Designing a minibinder against nucleoside diphosphate kinase B

The target is human nucleoside diphosphate kinase B, an enzyme that transfers phosphate between nucleotides. The site is formed mostly by helices and loops, with an aromatic and aliphatic patch beside a polar region rich in lysine and arginine.

Target sequence: MANLERTFIAIKPDGVQRGLVGEIIKRFEQKGFRLVAMKFLRASEEHLKQHYIDLKDRPFFPGLVKYMNSGPVVAMVWEGLNVVKTGRVMLGETNPADSKPGTIRGDFCIQVGRNIIHGSDSVKSAEKEISLWFKPEELVDYKSCAHDWVYE

Starting binder, 72 residues: SEAEREAAEYRRQLAAAQAFAAELLRMMARVREEMARNGPTRETEEYYNMLDTDLSSIPGAIAWFREQLARQ

Computed backbone of the complex, before any changes:
Amino acid sequence: MANLERTFIAIKPDGVQRGLVGEIIKRFEQKGFRLVAMKFLRASEEHLKQHYIDLKDRPFFPGLVKYMNSGPVVAMVWEGLNVVKTGRVMLGETNPADSKPGTIRGDFCIQVGRNIIHGSDSVKSAEKEISLWFKPEELVDYKSCAHDWVYE
Amino acid sequence: SEAEREAAEYRRQLAAAQAFAAELLRMMARVREEMARNGPTRETEEYYNMLDTDLSSIPGAIAWFREQLARQ
């Protein structure tokens, strides 16, 4: 069921510190995606080691974990048709200088080291990231009253 | 000293992060050129997205390493 697809979106510490949480949520809601879960936390180093496990053997891995542990993040799950691909389009390019106006990074970011947000790169990665960051009971089961106005 | 060892470790991690980011950017450029020439496939799009995801927090880590070194 492609229109019930889910993605993981995380606002990084720089996005939180810049006060962009509300604006980012607004963009996903205005697109018509459904919020399924959200939490505000300081992620532990152990948790971040699991999130970045594919990079565990890289020499910079310890510092990457410390960097991402350095401030709070907002973790979110969003649902909708093609939300993984559309979510990444909405984020813009990793380098904000390459990001088009209208994208989150294009509108709010200048330098690549402050690109504020993460989105899952595939459905498989989204499933892994969602399960890592949220227990099943933290995913909220509710029906959106707007569904029939967003979808045919 | 401990401070000197910590700074040396951050410099090593910084250099490694810079090298990794540069390699990812080269690979992404090659994949993008392939897709422009031959059209995207599911495999090339997924590969590009994987590289982009691997890259996405590395520049922030680089900036963070520099900030740590500047505080020495």

All structures and binding effects here are computed, and none has been measured. Swapped residues are the binder's, and the residues they contact are the target's. Each design is built on the current lead, initially the starting binder, which meets the site with two helices.

We begin on helix 2 with Asp52Gln, Pro59Val and Gly60Leu. Asp52 forms a salt bridge with Arg88, Pro59 rests on Val112, and Gly60 grazes Tyr67. Together the swaps produce a large predicted loss in binding. Gln52 gives up the bridge, and Leu60 presses against Lys12, Leu64, Tyr67 and Met68. Lost charge pairing or crowding could be responsible.

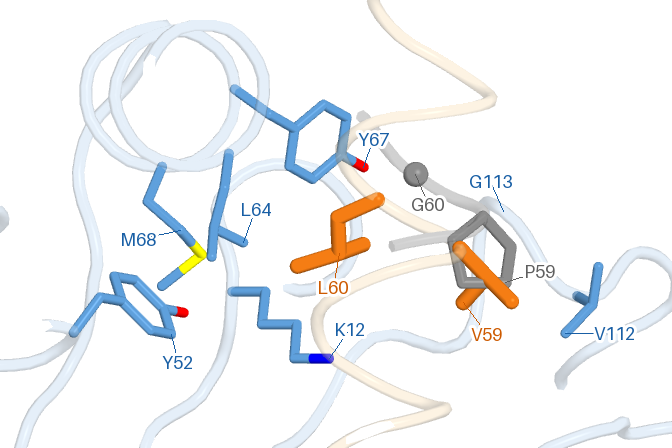
Gly60Leu and Pro59Val, with old side chains gray, new ones orange, and target residues including Lys12, Tyr67 and Val112 blue. In every panel, a dashed line is a polar contact in that particular model; the discussion ignores those that don't recur across predictions.

Next come Pro59Glu, Ala61Val and Ala63Gly, where the old residues touch Val112, Leu64 and, faintly, Arg114, respectively. The set is a predicted gain for binding and becomes the current lead. Glu59 keeps Val112, while Val61 spreads across Gly63, Leu64 and Tyr67. Fuller hydrophobic packing plausibly helps, though no swap is tested alone.

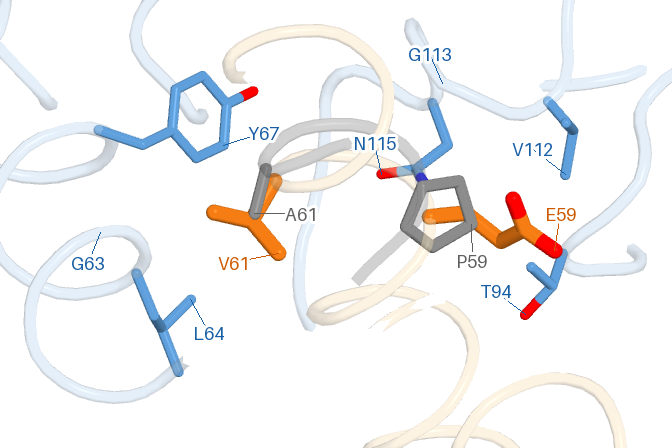
Ala61Val and Pro59Glu near target Leu64, Tyr67 and Val112.

Asn49Arg, Asp52Asn and Ile58Leu alter two partners of Arg88 and one of Phe60. Under these swaps, the modelled interface becomes far weaker. The binder cannot be placed reliably, leaving no contacts to interpret, but I suspect the shift toward positive charge beside target Arg88.

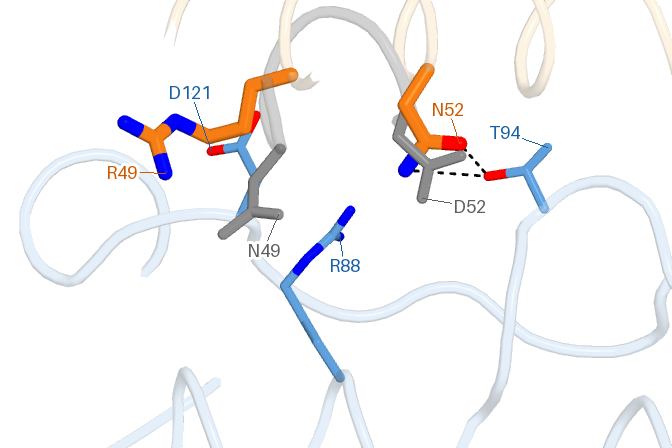
Asp52Asn and Asn49Arg with target Arg88, Thr94 and Asp121.

Gln13Lys, Glu46His and Phe65Trp span both helices. Gln13 and Phe65 each contact Phe60 and Gly63, and Glu46 lies against Ser122. In the current lead, the swaps produce a large computed loss in binding. Trp65 keeps its partners, but Lys13 disengages and His46 nearly does. Binder Ala17 also leaves Phe60, suggesting that helix 1 loosens.

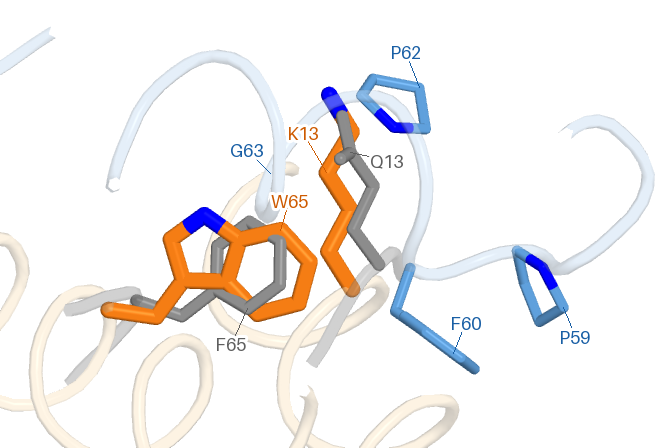
Phe65Trp and Gln13Lys near target Phe60 and Gly63.

Asp54Gln, Glu59Tyr and Phe65Glu replace residues that skim Leu55, touch Val112 and cover Phe60, respectively. This design is predicted to be binding-neutral. Tyr59 adds Thr94 while Glu65 mostly withdraws, so the effects may cancel or simply be small.

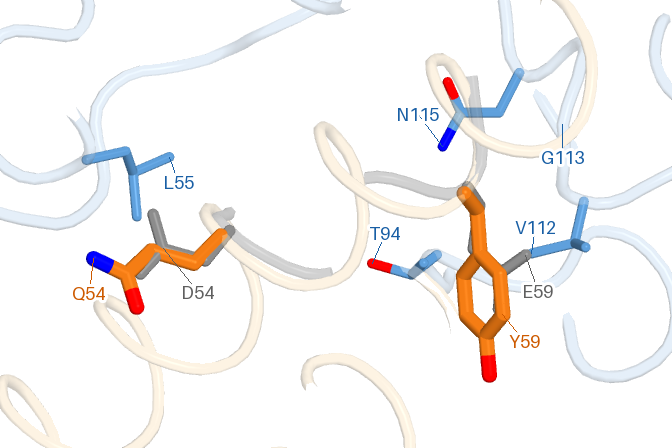
Glu59Tyr and Asp54Gln near target Leu55, Thr94 and Val112.

Now take Met27Glu, Thr53Asn and Phe65Leu. Met27 has no lasting contact, Thr53 hydrogen-bonds to Arg88, and Phe65 lies on Phe60 and Gly63. The predicted interface becomes stronger, making this the current lead. Asn53 keeps Arg88 and adds a hydrogen bond to the Gly119 backbone, while Glu27 and Leu65 stay clear. The amide's longer reach is a likely contributor.

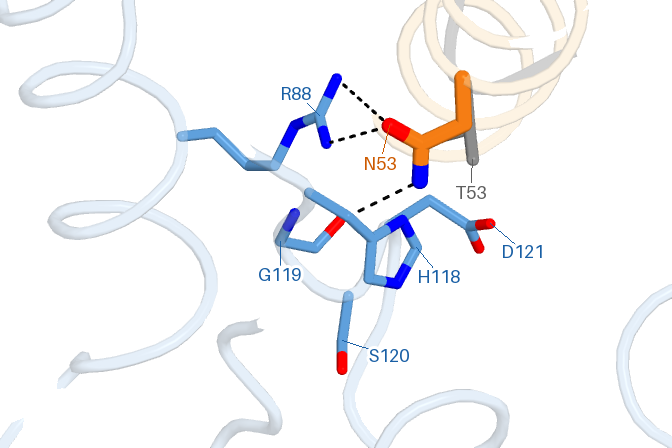
Thr53Asn near target Arg88, Gly119 and Asp121.

Glu6Gln, Arg32Lys and Asn38Asp change helix 1 residues with no stable partner. They produce no net change in predicted binding. Only Lys32 brushes the target, at Glu93, so these positions probably matter little.

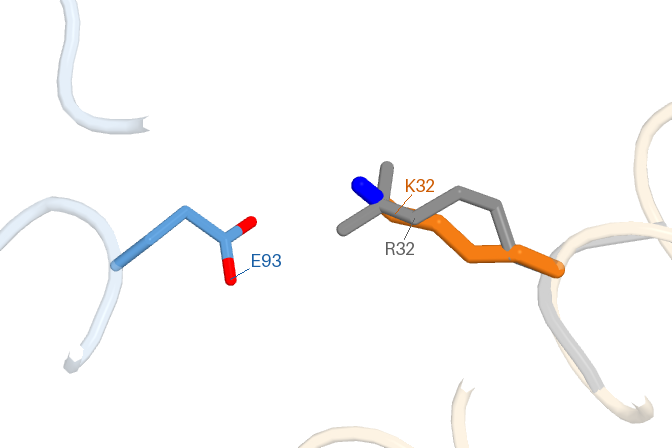
Arg32Lys beside target Glu93.

Ala16Ile, Glu45Tyr and Ser56Asn follow. Ala16 touches Pro59, Glu45 pairs with Lys85, and Ser56 hydrogen-bonds to Lys12 and Asn115. The combination is a large loss for computed binding. Asn56 still bonds to both, but Tyr45 forfeits the salt bridge, and binder Gln13 and Ala17 leave Phe60. The added bulk may unseat helix 1.

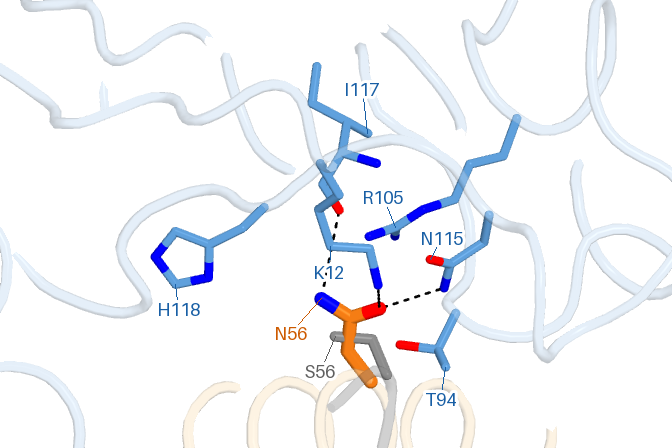
Ser56Asn near target Lys12, Asn115 and Ile117.

Glu23Gln, Ser56Thr and Glu59Met affect a salt bridge to Arg58, a hydrogen bond to Lys12 and packing against Val112. Under them, the modelled interface weakens. Met59 holds Val112, but the bridge goes, and Thr56 bonds to Thr94 and Asn115 without Lys12. Either polar loss might contribute.

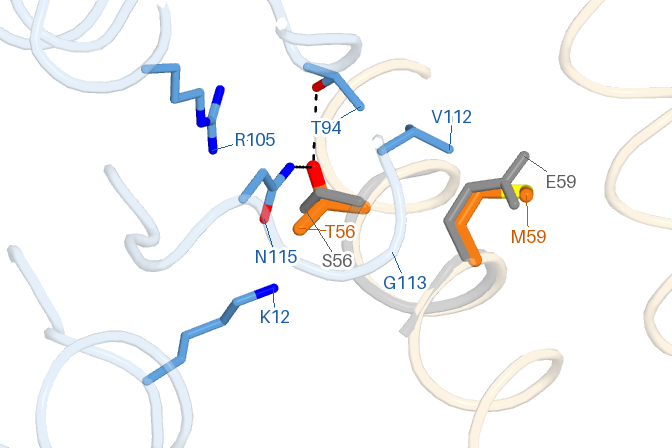
Ser56Thr and Glu59Met near target Lys12, Thr94 and Val112.

With Gln13Met, Glu59Leu and Val61Leu, the outgoing residues touch Phe60, Val112 and Leu64, among others. The swaps leave predicted binding about where it was. Met13 lies across Phe60, Pro62 and Gly63, and Leu61 adds Phe60 and Tyr67. Extra packing perhaps offsets lost polar contacts, including Gln13's bond to the Gly63 backbone.

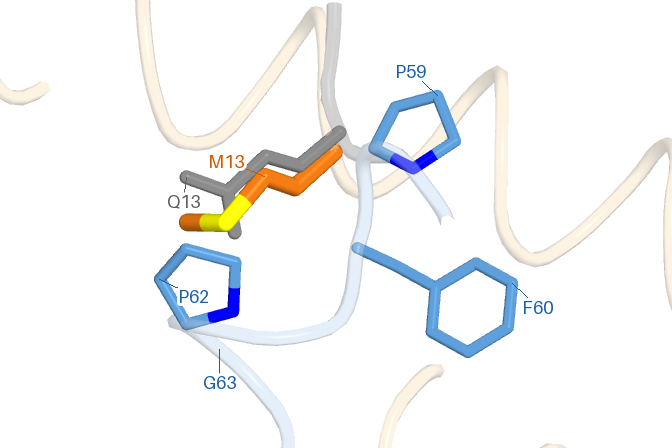
Gln13Met near target Phe60, Pro62 and Gly63.

In Arg12Tyr, Ala29Gly and Ile58Thr, Arg12 only grazes Pro59, Ala29 is off the interface, and Ile58 meets Phe60. The trio is a slight predicted gain and becomes the current lead. Tyr12 settles against Pro59, Thr58 retains Phe60, and binder Val61 reaches it too. Aromatic rings pack well against proline, which may explain the small advantage.

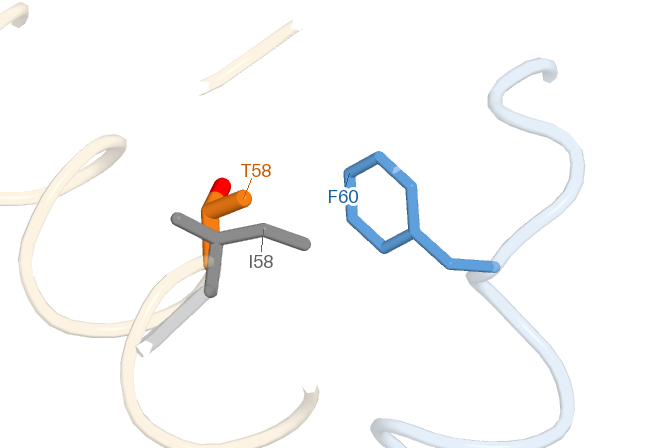
Ile58Thr beside target Phe60.

Gln13Phe, Glu46Lys and Ser57Trp replace partners of Phe60, Ser122 and Leu64, respectively. The computed interface becomes weaker. Trp57 reaches widely, to Lys12, Tyr52 and His118 among others, yet binder Tyr12 and Ala16 lose Pro59, and Phe13 touches only Pro62. Accommodating the rings seems to displace helix 1.

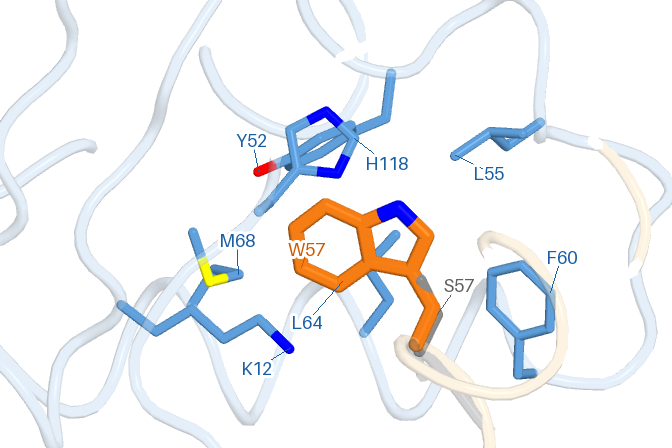
Ser57Trp among target Tyr52, Phe60, Leu64 and His118.

Ser57Ala, Val61Ala and Gly63Pro change two residues lying on Leu64 and one skimming Arg114. They produce no net change in modelled binding. Ala57 adds Tyr52 and Pro63 meets Gly113 and Arg114, while Ala61 keeps only Leu64 and binder Glu67 loses its bridge to Arg114. Gains and losses may balance.

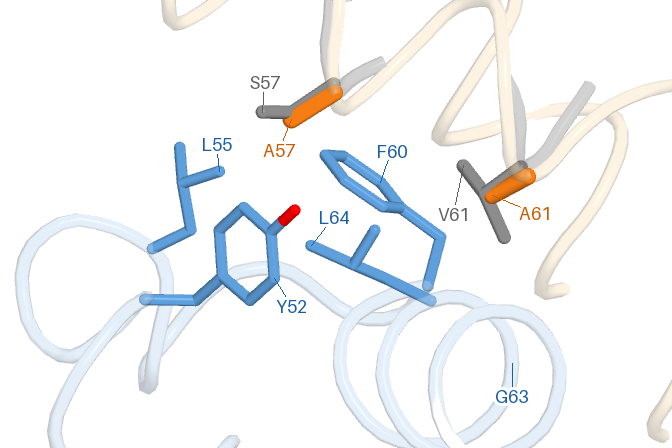
Val61Ala and Ser57Ala near target Tyr52, Phe60 and Leu64.

Ala22Val and Glu34Ile, both off the interface, accompany Ser57Ala, where the serine touches Leu64. This set is binding-neutral in the prediction. Ala57 again adds Tyr52, suggesting that the serine hydroxyl is dispensable.

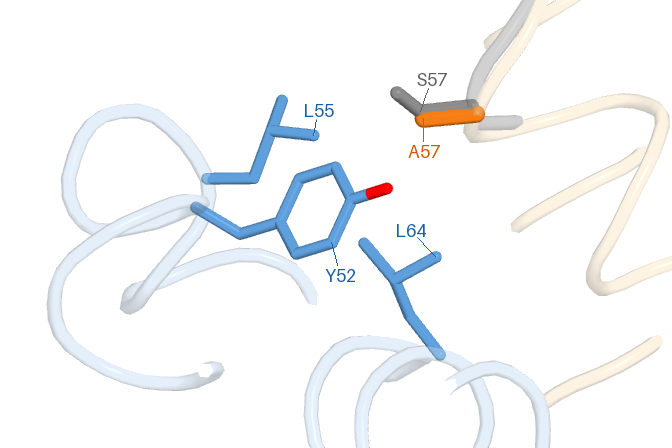
Ser57Ala near target Tyr52, Leu55 and Leu64.

Asn49Arg, Ser57Phe and Val61Phe enlarge one residue lying against Arg88 and Asp121 and two against Leu64. The predicted interface becomes much weaker. Both rings find broad hydrophobic contact, but Arg49 puts a positive charge close to Arg88. Repulsion, overpacking or both could account for it.

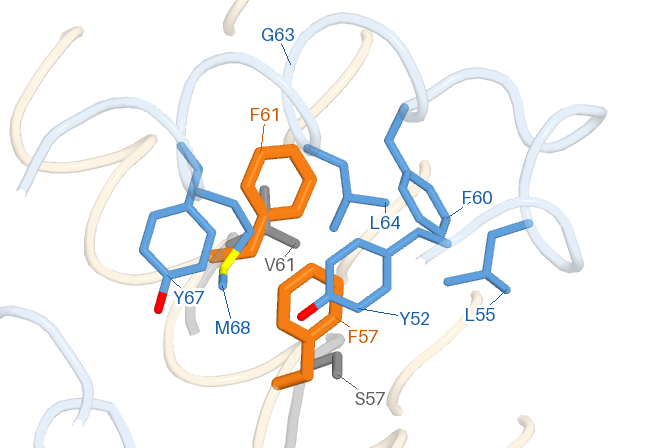
Val61Phe and Ser57Phe near target Tyr52, Leu64 and Tyr67.

Phe20Tyr, Arg42Gln and Tyr48Phe involve just one contacting residue, Phe20, which lies across Leu55, Arg58 and Phe60. They produce no appreciable change in computed binding. Tyr20 keeps the same partners, so the ring is probably what counts.

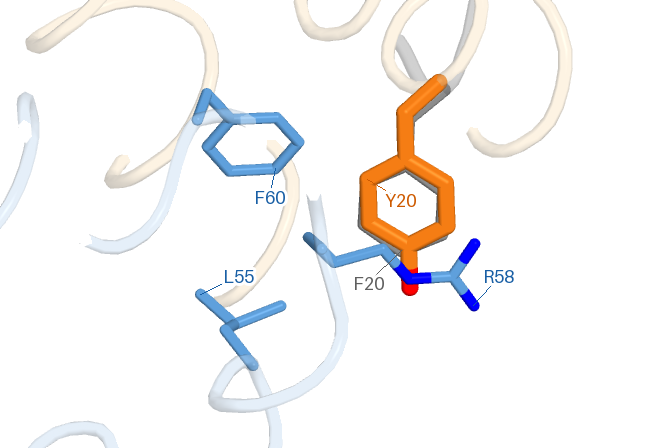
Phe20Tyr near target Leu55, Arg58 and Phe60.

Phe20Trp, Asn49Asp and Gly60Asp alter that same ring, the asparagine against Arg88 and the glycine grazing Tyr67. The design is predicted to be binding-neutral. Asp49 forms salt bridges with Lys85 and Arg88, and Asp60 with Lys12, while Trp20 loses Leu55. The contacts do not readily explain why the new bridges bring no gain.

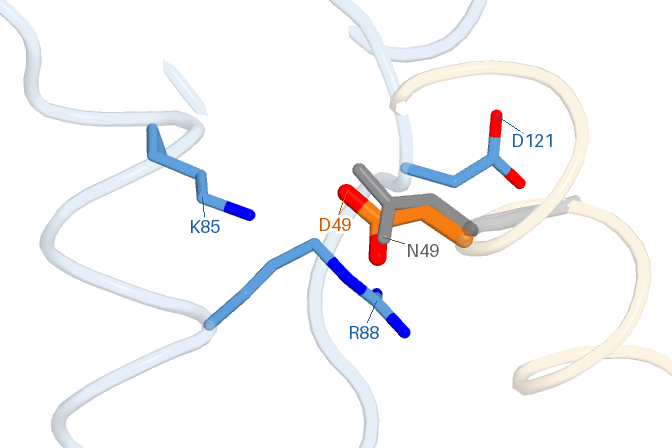
Asn49Asp near target Lys85, Arg88 and Asp121.

The best design carries Pro59Glu, Ala61Val and Ala63Gly, then Met27Glu, Thr53Asn and Phe65Leu, then Arg12Tyr, Ala29Gly and Ile58Thr. It is predicted to bind far better than the start, with a confidently modelled interface.

Final sequence: SEAEREAAEYRYQLAAAQAFAAELLREMGRVREEMARNGPTRETEEYYNMLDNDLSSTEGVIGWLREQLARQ

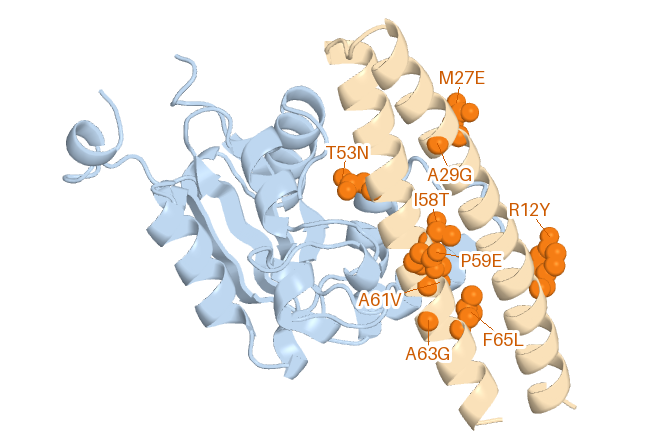
The final complex, with the target pale blue, the binder pale orange, and side chains that differ from the start as orange spheres.

The predictions favor a binder that covers the target's hydrophobic patch around Pro59, Phe60 and Leu64 without crowding it. On helix 1, that means aromatics at 12 and 20, glutamine or methionine at 13, and alanines at 16 and 17. Helix 2 supplies serine or alanine at 57, Thr58, a modest aliphatic residue at 61, and Trp64 against target Tyr67. Binder position 59 accepts varied side chains against Val112.

In the polar region, they favor binder Asp52 and Asn53 against target Arg88, asparagine or aspartate at binder position 49, and binder Ser56 beside target Lys12 and Asn115. Because the swaps come in groups, these preferences remain inferences. The changes to avoid are those found only in designs with weaker predicted binding, chiefly arginine at 49, a neutral amide at 52, larger residues at 56, lysine or phenylalanine at 13, leucine at 60, and aromatic rings at 57 or 61, however much extra contact they appear to make.